# Redesigning a two-helix minibinder against an Actinomycetota methyltransferase domain

The target is a methyltransferase domain-containing protein from Actinomycetota.

Target sequence: MNQAHLEFLSSDAWHELLRDTIVPYALGAADLGDDLLEIGPGPGKTTELLRARVAALTAVELDELLAAELAERLAGTNVEVVHADATDMPFPDGRFSGAVSFTMLHHVPTGALQDQIFAEVARVLRPGAVFVASDSLASERLESFHEDDIYNPVDPATVESRLVVAGFASADVDVHDYGWCARAVAR

Starting minibinder: MTKKELIDELEFLMIIYFFVEIKIEIVEASGSDEESEEKIEELEELLEIIEEMIEEIEEELEKQ

Predicted complex (target, then binder):
């Protein structure tokens, strides 16, 4: 990686641009409310951006060690990290005002498990709440980078119908050069 | 950067690229005045920088 790009990616200016300008605009049209669920935070890069915008954020992470590391880093903040399987979440129906999933669905080994996650998100969202899901488009290049890992990308042409079958009232899907984004409204 | 760190950064940049594209669409929909056009140009320049970084990470991942 170019040294100037490494410095840019690590800079406070880059983080502030994402936190204050880019992410709020992208998510501002979707009213995610004050009690947000994040599915699969990974190293927590999006978690750090999201927590500035909500009163409470719950992050569900399947990997016990990642969940523990993230919980320790975020201790004392408005973020609760829960070690759980998103196909069977330990939350009551209608708990959350909104939900997000970024760059995690291709790590889910089967379409059936992806659909179980969609159904669980639909269950735990309040009626009328929005789920925003985004992931990269499938490519041979990305597949080659995941040779030692699960790589099961979502075909965006299937997403609208899969979300409705999972229990959402409606979903809109946009596709761009590097990814897709769905916005689904809970019943 | 390790292979895992490079993949994590690549996936993050792809999401940010998409978020910048959403912002361009929102600005386009709200009007076509001079301020909006200048904002879109700045955002398109940002997309080019992110695209360059994505390509650099992909090239680094392909090296043995």

Every structure and every effect on binding described here was predicted by computer, and none was measured.

## Trial 1: Ile7→Glu and Glu21→Arg

These two edits, both on the binder's first helix, were tried on the starting design, which was the current lead. The pair is predicted to bind far worse, so the lead stayed unchanged. Ile7 had rested against the target's Phe145; Glu7 hardly met it. Glu21 had sat against the target's His176, close to the like-charged Asp177. Arg21 kept His176 and formed a salt bridge with the target's Asp174. That new bridge did not rescue the design, perhaps because a charged Glu7 is a poor partner for an aromatic ring. The binder's Glu11 also lost its hydrogen bonds to the target's His106 and His146.

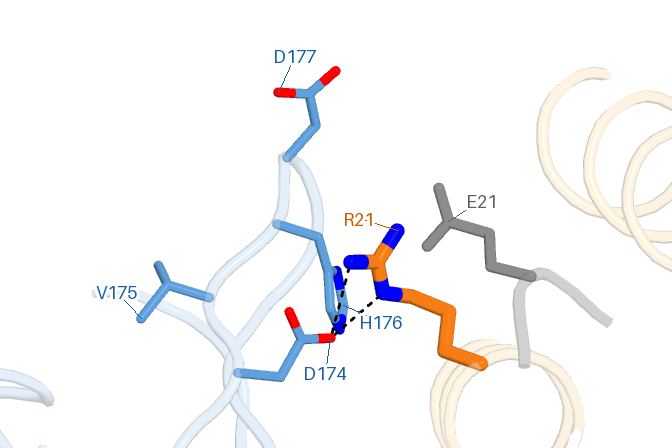
Close-up of Glu21→Arg, with the old side chain gray, the new one orange and the target's Asp174, Val175, His176 and Asp177 blue. These views use one predicted model apiece and draw its polar contacts as dashes; the text follows the consensus of the predictions, so the two can differ.

## Trial 2: Glu21→Phe and Leu46→Val

Position 21 changed again, this time together with Leu46 on the binder's second helix. The double edit scores below the current lead in the predictions and was dropped. Phe21 still lay against the target's His176, now without a negative charge near Asp177. Leu46 had packed against the target's Leu17, whereas the shorter Val46 made only slight contact with Trp14. The smaller side chain may have left that apolar patch less well covered, but the trial cannot separate the two edits.

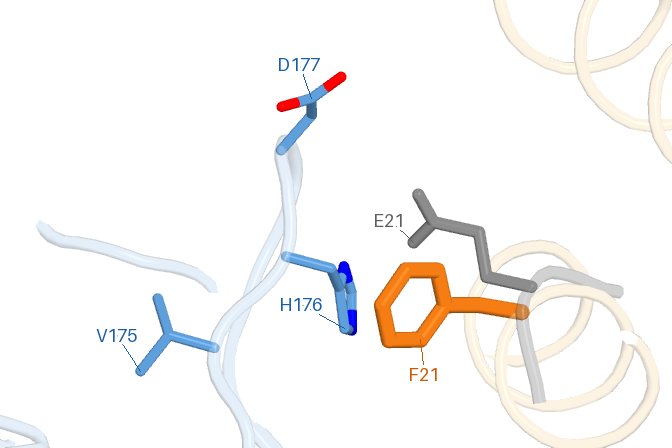
Close-up of Glu21→Phe, with the target's Val175, His176 and Asp177.

## Trial 3: Met1→Ala and Glu62→Lys

One edit fell at each end of the binder: Met1 in the loop before helix 1, and Glu62 near the end of helix 2. Together they brought a predicted loss, and the lead stood. Met1 had only brushed the target's Leu6, and Ala1 had no lasting contact at all. Glu62 had formed a salt bridge with the target's Arg141 and packed against Phe145; Lys62 lost both. The likeliest reason is charge, since lysine and arginine are both positive and repel each other.

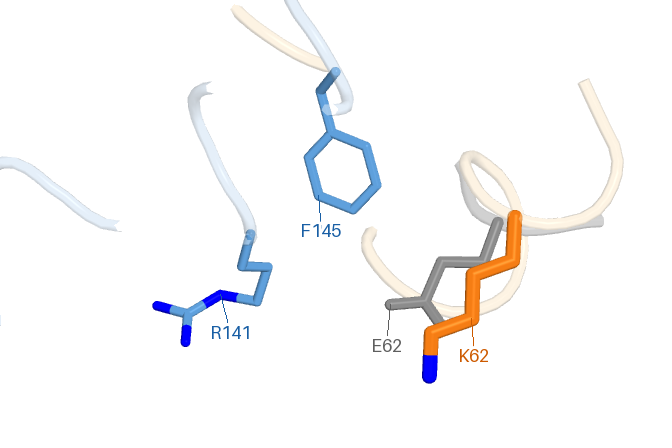
Close-up of Glu62→Lys, with the target's Arg141 and Phe145.

## Trial 4: Ile7→Tyr and Glu56→Ser

Ile7 on helix 1 and Glu56 on helix 2 were edited together. This version is predicted to bind worse than the current lead and was not kept. Tyr7 held on to the target's Phe145 and added packing and a hydrogen bond with His146. Glu56 had hydrogen-bonded to His5 and to the backbone of Asn2 on the target; Ser56 kept only the bond to His5. Serine's shorter reach may account for part of the loss. Elsewhere, the binder's Glu11 lost its hydrogen bond to His146.

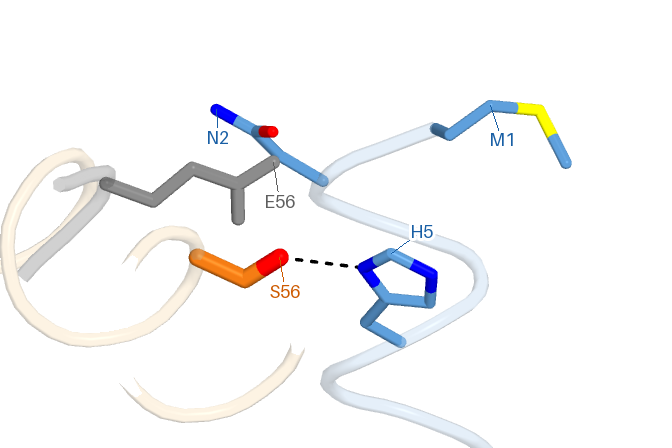
Close-up of Glu56→Ser, with the target's Met1, Asn2 and His5.

## Trial 5: Ile15→Leu

This single edit lay in the middle of helix 1. It is expected to enhance affinity, and Leu15 became part of the current lead. Ile15 had packed on the target's Thr103 and Ser134. Leu15 kept Thr103 but exchanged Ser134 for Phe102. The two side chains are equally greasy and differ only in shape, so the gain may come from setting apolar surface against an aromatic ring instead of a polar serine. The binder's Lys23 also gained a hydrogen bond to the backbone of the target's Thr21.

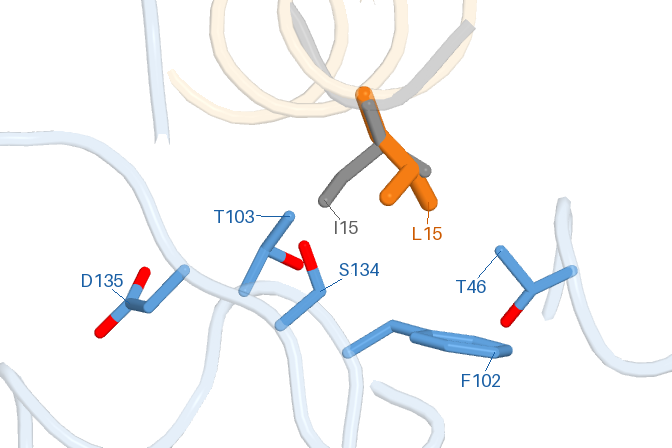
Close-up of Ile15→Leu, with the target's Thr46, Phe102, Thr103, Ser134 and Asp135.

## Trial 6: Ile54→Val

On helix 2, Ile54 was trimmed by one carbon. The predictions put the result level with the current lead, which was left as it was. Both Ile54 and Val54 packed against the target's Tyr178. Valine is still apolar and branched, which probably explains why so little changed. A salt bridge between the binder's Glu55 and the target's Arg141 appeared as well, with no clear benefit.

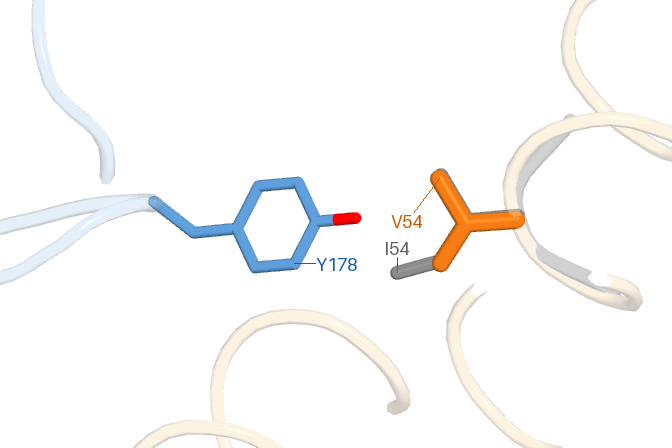
Close-up of Ile54→Val, with the target's Tyr178.

## Trial 7: Ile54→Gly and Glu56→Ala

Two nearby helix 2 side chains were cut back at once. A predicted loss followed, and neither edit was carried forward. Gly54 has no side chain, so the packing on the target's Tyr178 vanished, and the binder's Met14 lost its hold on the same tyrosine. Ala56 gave up the hydrogen bonds to His5 and to the Asn2 backbone, resting on the target's Met1 instead. Lost apolar cover over Tyr178 is a plausible cause, though the missing polar contacts could matter too.

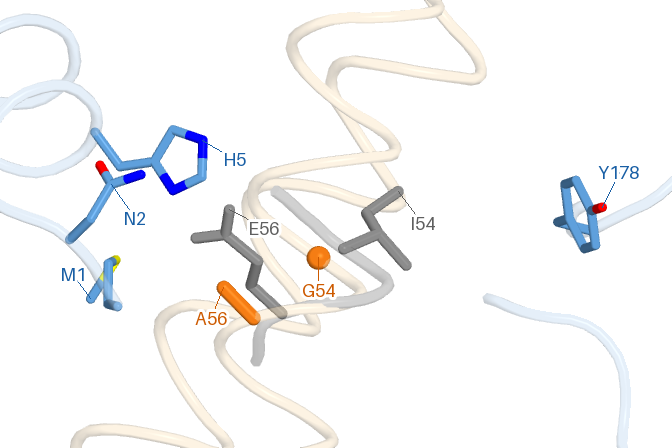
Close-up of Ile54→Gly and Glu56→Ala, with the target's Met1, Asn2, His5 and Tyr178.

## Trial 8: Glu21→Thr and Leu43→Met

Here Glu21 on helix 1 was paired with Leu43 on helix 2. The outcome was a predicted tie, and the lead did not change. In the lead, Glu21 hydrogen-bonded to and packed on the target's His176, with Asp177 close by; Thr21 made only faint contact with that histidine. Met43, longer than leucine, packed on the target's Ile22, which Leu43 had scarcely reached. The loss at one site may have offset the gain at the other, but the pair does not show this directly.

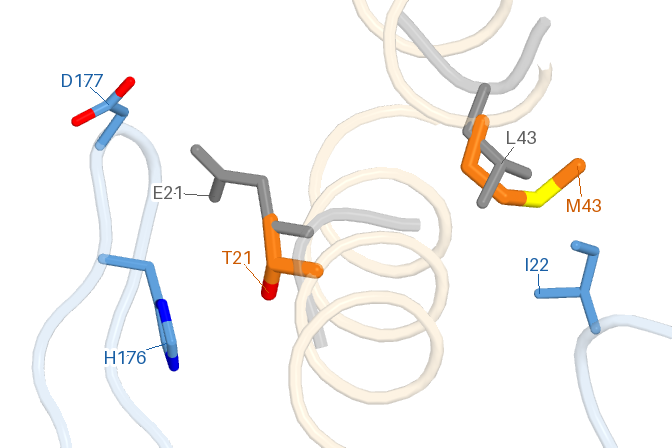
Close-up of Glu21→Thr and Leu43→Met, with the target's Ile22, His176 and Asp177.

## Trial 9: Lys23→Phe and Ile49→Arg

One edit came near the end of helix 1 and the other on helix 2. The pair scores above the current lead in the predictions and replaced it. Lys23 had packed on the target's Tyr25 and hydrogen-bonded to the backbone of Thr21. Phe23 gave up that bond but packed on Thr21, Ile22 and Tyr25. Arg49 stayed against the target's Phe8, as Ile49 had. A greasy side chain probably suits the patch around Ile22 and Tyr25 better than a charged one, although the share due to Arg49 is unknown.

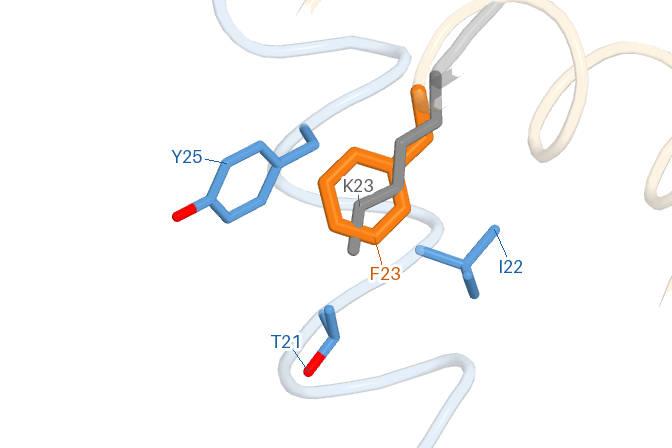
Close-up of Lys23→Phe, with the target's Thr21, Ile22 and Tyr25.

## Trial 10: Glu56→Asn

Glu56 changed alone this time. No real difference in binding is predicted, and the lead kept its glutamate. Glu56 had packed on the target's Met1 and Asn2 and hydrogen-bonded to His5 and the Asn2 backbone. Asn56, shorter and uncharged, only packed on His5. So much lost contact might have been expected to cost something; the contacts do not explain why it did not.

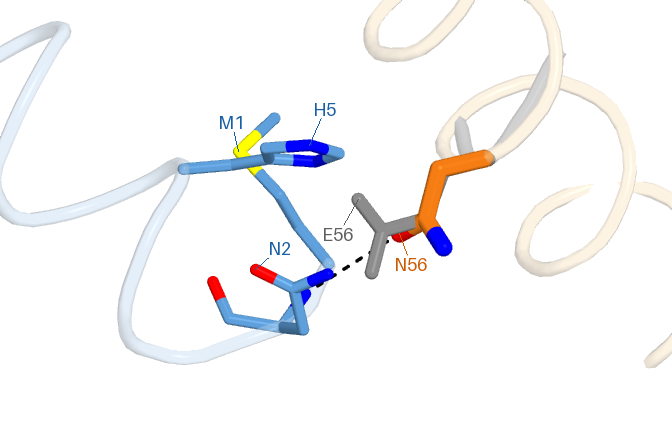
Close-up of Glu56→Asn, with the target's Met1, Asn2 and His5.

## Trial 11: Phe23→Met

The new Phe23 was swapped for another apolar side chain. Met23 is predicted to bind about as well, so the lead retained phenylalanine. Both residues packed on the target's Thr21, Ile22 and Tyr25. This suggests that greasy bulk counts for more here than an aromatic ring.

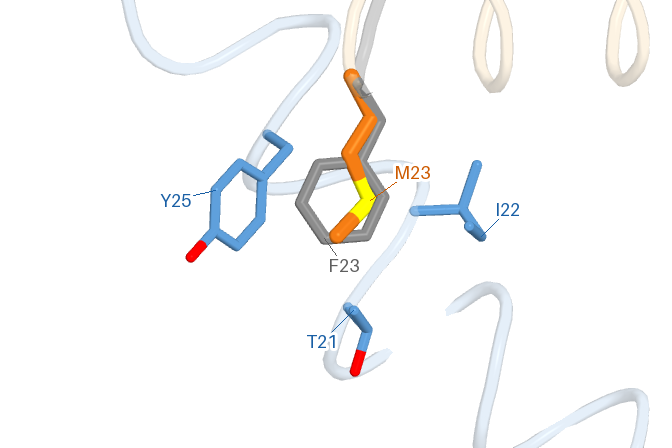
Close-up of Phe23→Met, with the target's Thr21, Ile22 and Tyr25.

## Trial 12: Tyr17→Ile and Leu46→Asn

Tyr17 on helix 1 and Leu46 on helix 2 changed together. Predicted affinity barely moved, and the lead was kept. Ile17 packed on the target's Tyr178 just as Tyr17 had, perhaps because either side chain offers it apolar surface. Asn46 stayed on Trp14 and also touched the target's Phe8. Around them, the binder's Ile16 lost Trp14 while Val20 gained it.

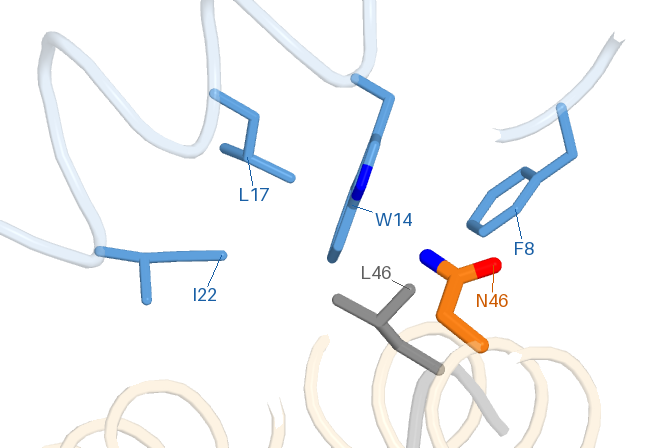
Close-up of Leu46→Asn, with the target's Phe8, Trp14, Leu17 and Ile22.

## Trial 13: Leu15→Ile

This edit put the starting design's isoleucine back into the newer lead. It is predicted to bind worse, and Leu15 stayed. Ile15 kept the target's Phe102 and Thr103 and touched Ser134 again. As the two side chains match in size and polarity, shape is the likely difference, with leucine keeping its greasy surface off the polar serine. The binder's Ile26 also lost its contact with the target's Tyr25.

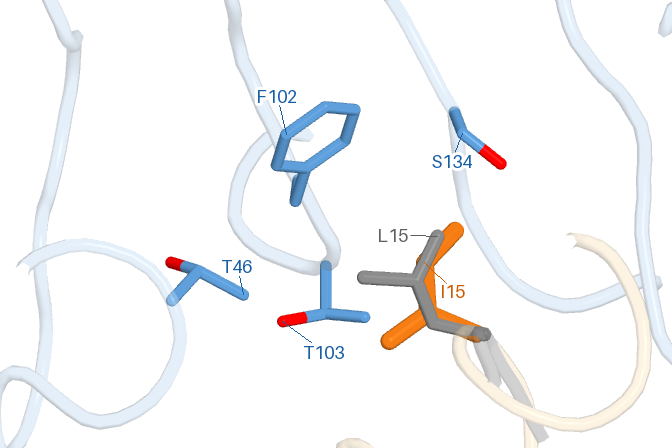
Close-up of Leu15→Ile, with the target's Thr46, Phe102, Thr103 and Ser134.

## Trial 14: Met1→Gln

The edit was to the binder's first residue, in the loop ahead of helix 1. Predicted binding was essentially unchanged, and Met1 remained. Met1 had lightly touched the target's own Met1 and Leu6, and Gln1 lightly touched Leu6 alone. A side chain with so little contact probably has little to lose.

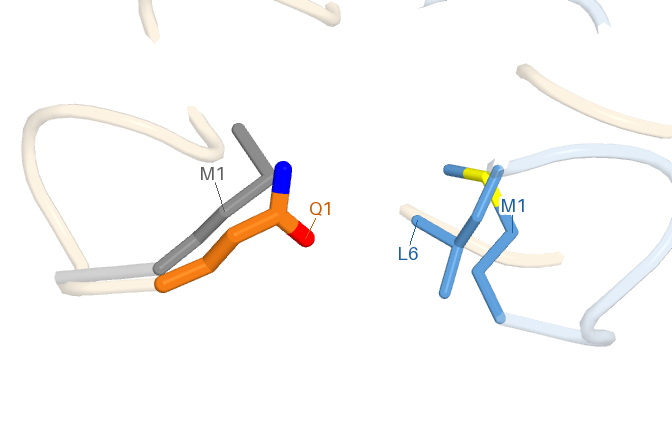
Close-up of Met1→Gln, with the target's Met1 and Leu6.

## Trial 15: Glu59→Asp

On helix 2, Glu59 was shortened while keeping its negative charge. The prediction showed no meaningful shift, and the lead was unaltered. Glu59 had only grazed the target's Arg141, and Asp59 did not hold even that. So slight a contact probably added little to begin with.

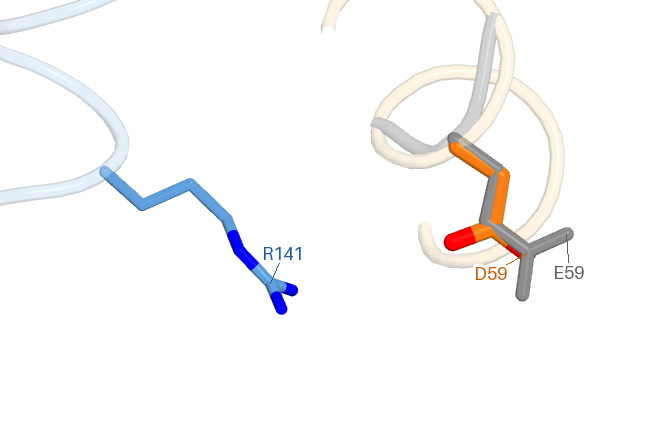
Close-up of Glu59→Asp, with the target's Arg141.

## Trial 16: Leu15→Phe and Glu56→Asp

Position 15 on helix 1 and position 56 on helix 2 were edited as a pair. The combination is expected to reduce affinity and was set aside. Phe15 touched more of the target than Leu15 had, adding Thr46 and Ser134 to Phe102 and Thr103. Asp56 kept the hydrogen bonds to His5 and the Asn2 backbone. The bulkier ring may fit this spot poorly, but with two edits that remains a guess.

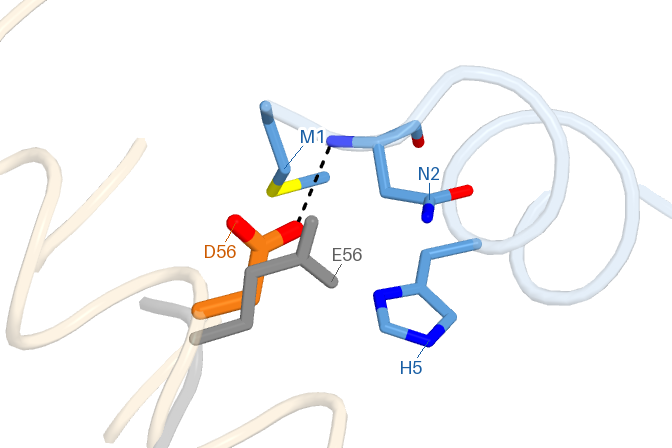
Close-up of Glu56→Asp, with the target's Met1, Asn2 and His5.

## Trial 17: Tyr17→His and Phe18→Thr

These neighbors sit in the second half of helix 1. Together they brought a predicted gain, and both entered the lead. His17 packed on the target's Tyr178, as Tyr17 had. Phe18 had packed on His176 and Cys181; the smaller Thr18 kept only His176. Nearby, the binder's Glu21 now packed on His176 and Asp177 and hydrogen-bonded to the Asp177 backbone. Smaller, more polar side chains may suit this partly polar stretch, but the credit cannot be divided between the edits.

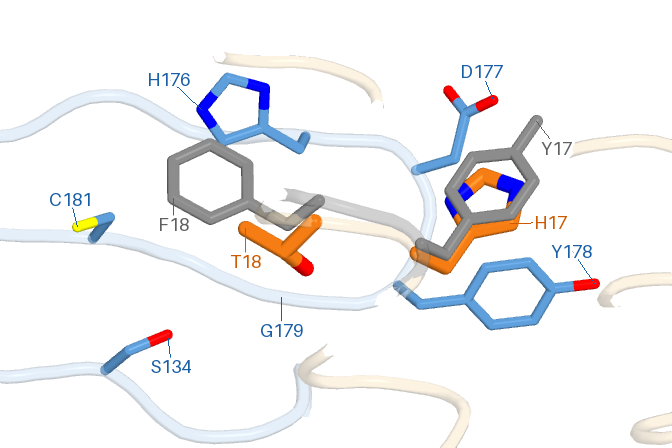
Close-up of Tyr17→His and Phe18→Thr, with the target's Ser134, His176, Asp177, Tyr178, Gly179 and Cys181.

## The overall best design

The lead after this trial was the best overall. It carries Ile15→Leu, Tyr17→His, Phe18→Thr, Lys23→Phe and Ile49→Arg, and is predicted to bind far better than the starting design.

Final minibinder: MTKKELIDELEFLMLIHTFVEIFIEIVEASGSDEESEEKIEELEELLERIEEMIEEIEEELEKQ

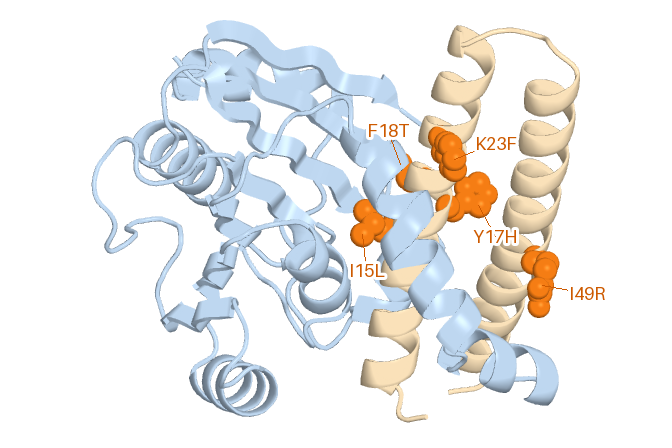
The whole final complex, with the target pale blue, the binder pale orange and the side chains that differ from the start shown as orange spheres.

## What this target wants from a binder

The predictions favor a first helix that lays apolar side chains along the target's greasy surface. Position 15 has the clearest lesson: leucine beat isoleucine in both directions, and phenylalanine did no better in a paired trial. Position 23 favors apolar bulk over lysine, with phenylalanine and methionine about equal, though the original gain came alongside Ile49→Arg. Position 7 faces Phe145, and isoleucine is the safe choice; glutamate and tyrosine both appeared in losing pairs.

Around His176 to Tyr178, the best design uses His17, Thr18 and Glu21. Position 17 seems tolerant. At position 21, arginine and phenylalanine came with losses and threonine with a tie, always beside another edit, so keeping glutamate is sensible but unproven.

On helix 2, position 54 should keep a branched apolar side chain against Tyr178; valine matched isoleucine, while glycine belonged to a losing pair. Near Arg141, negative charge makes sense at positions 58 and 62, and a lysine at 62 is best avoided. Position 56 is less certain, because asparagine alone cost nothing despite losing hydrogen bonds. Positions 1 and 59 barely meet the target and leave room for change.

More contact was not always better: an added salt bridge, hydrogen bond or larger ring could still accompany a predicted loss. The predictions favor matching greasy side chains to greasy patches and opposite charges to each other, then testing paired edits one at a time.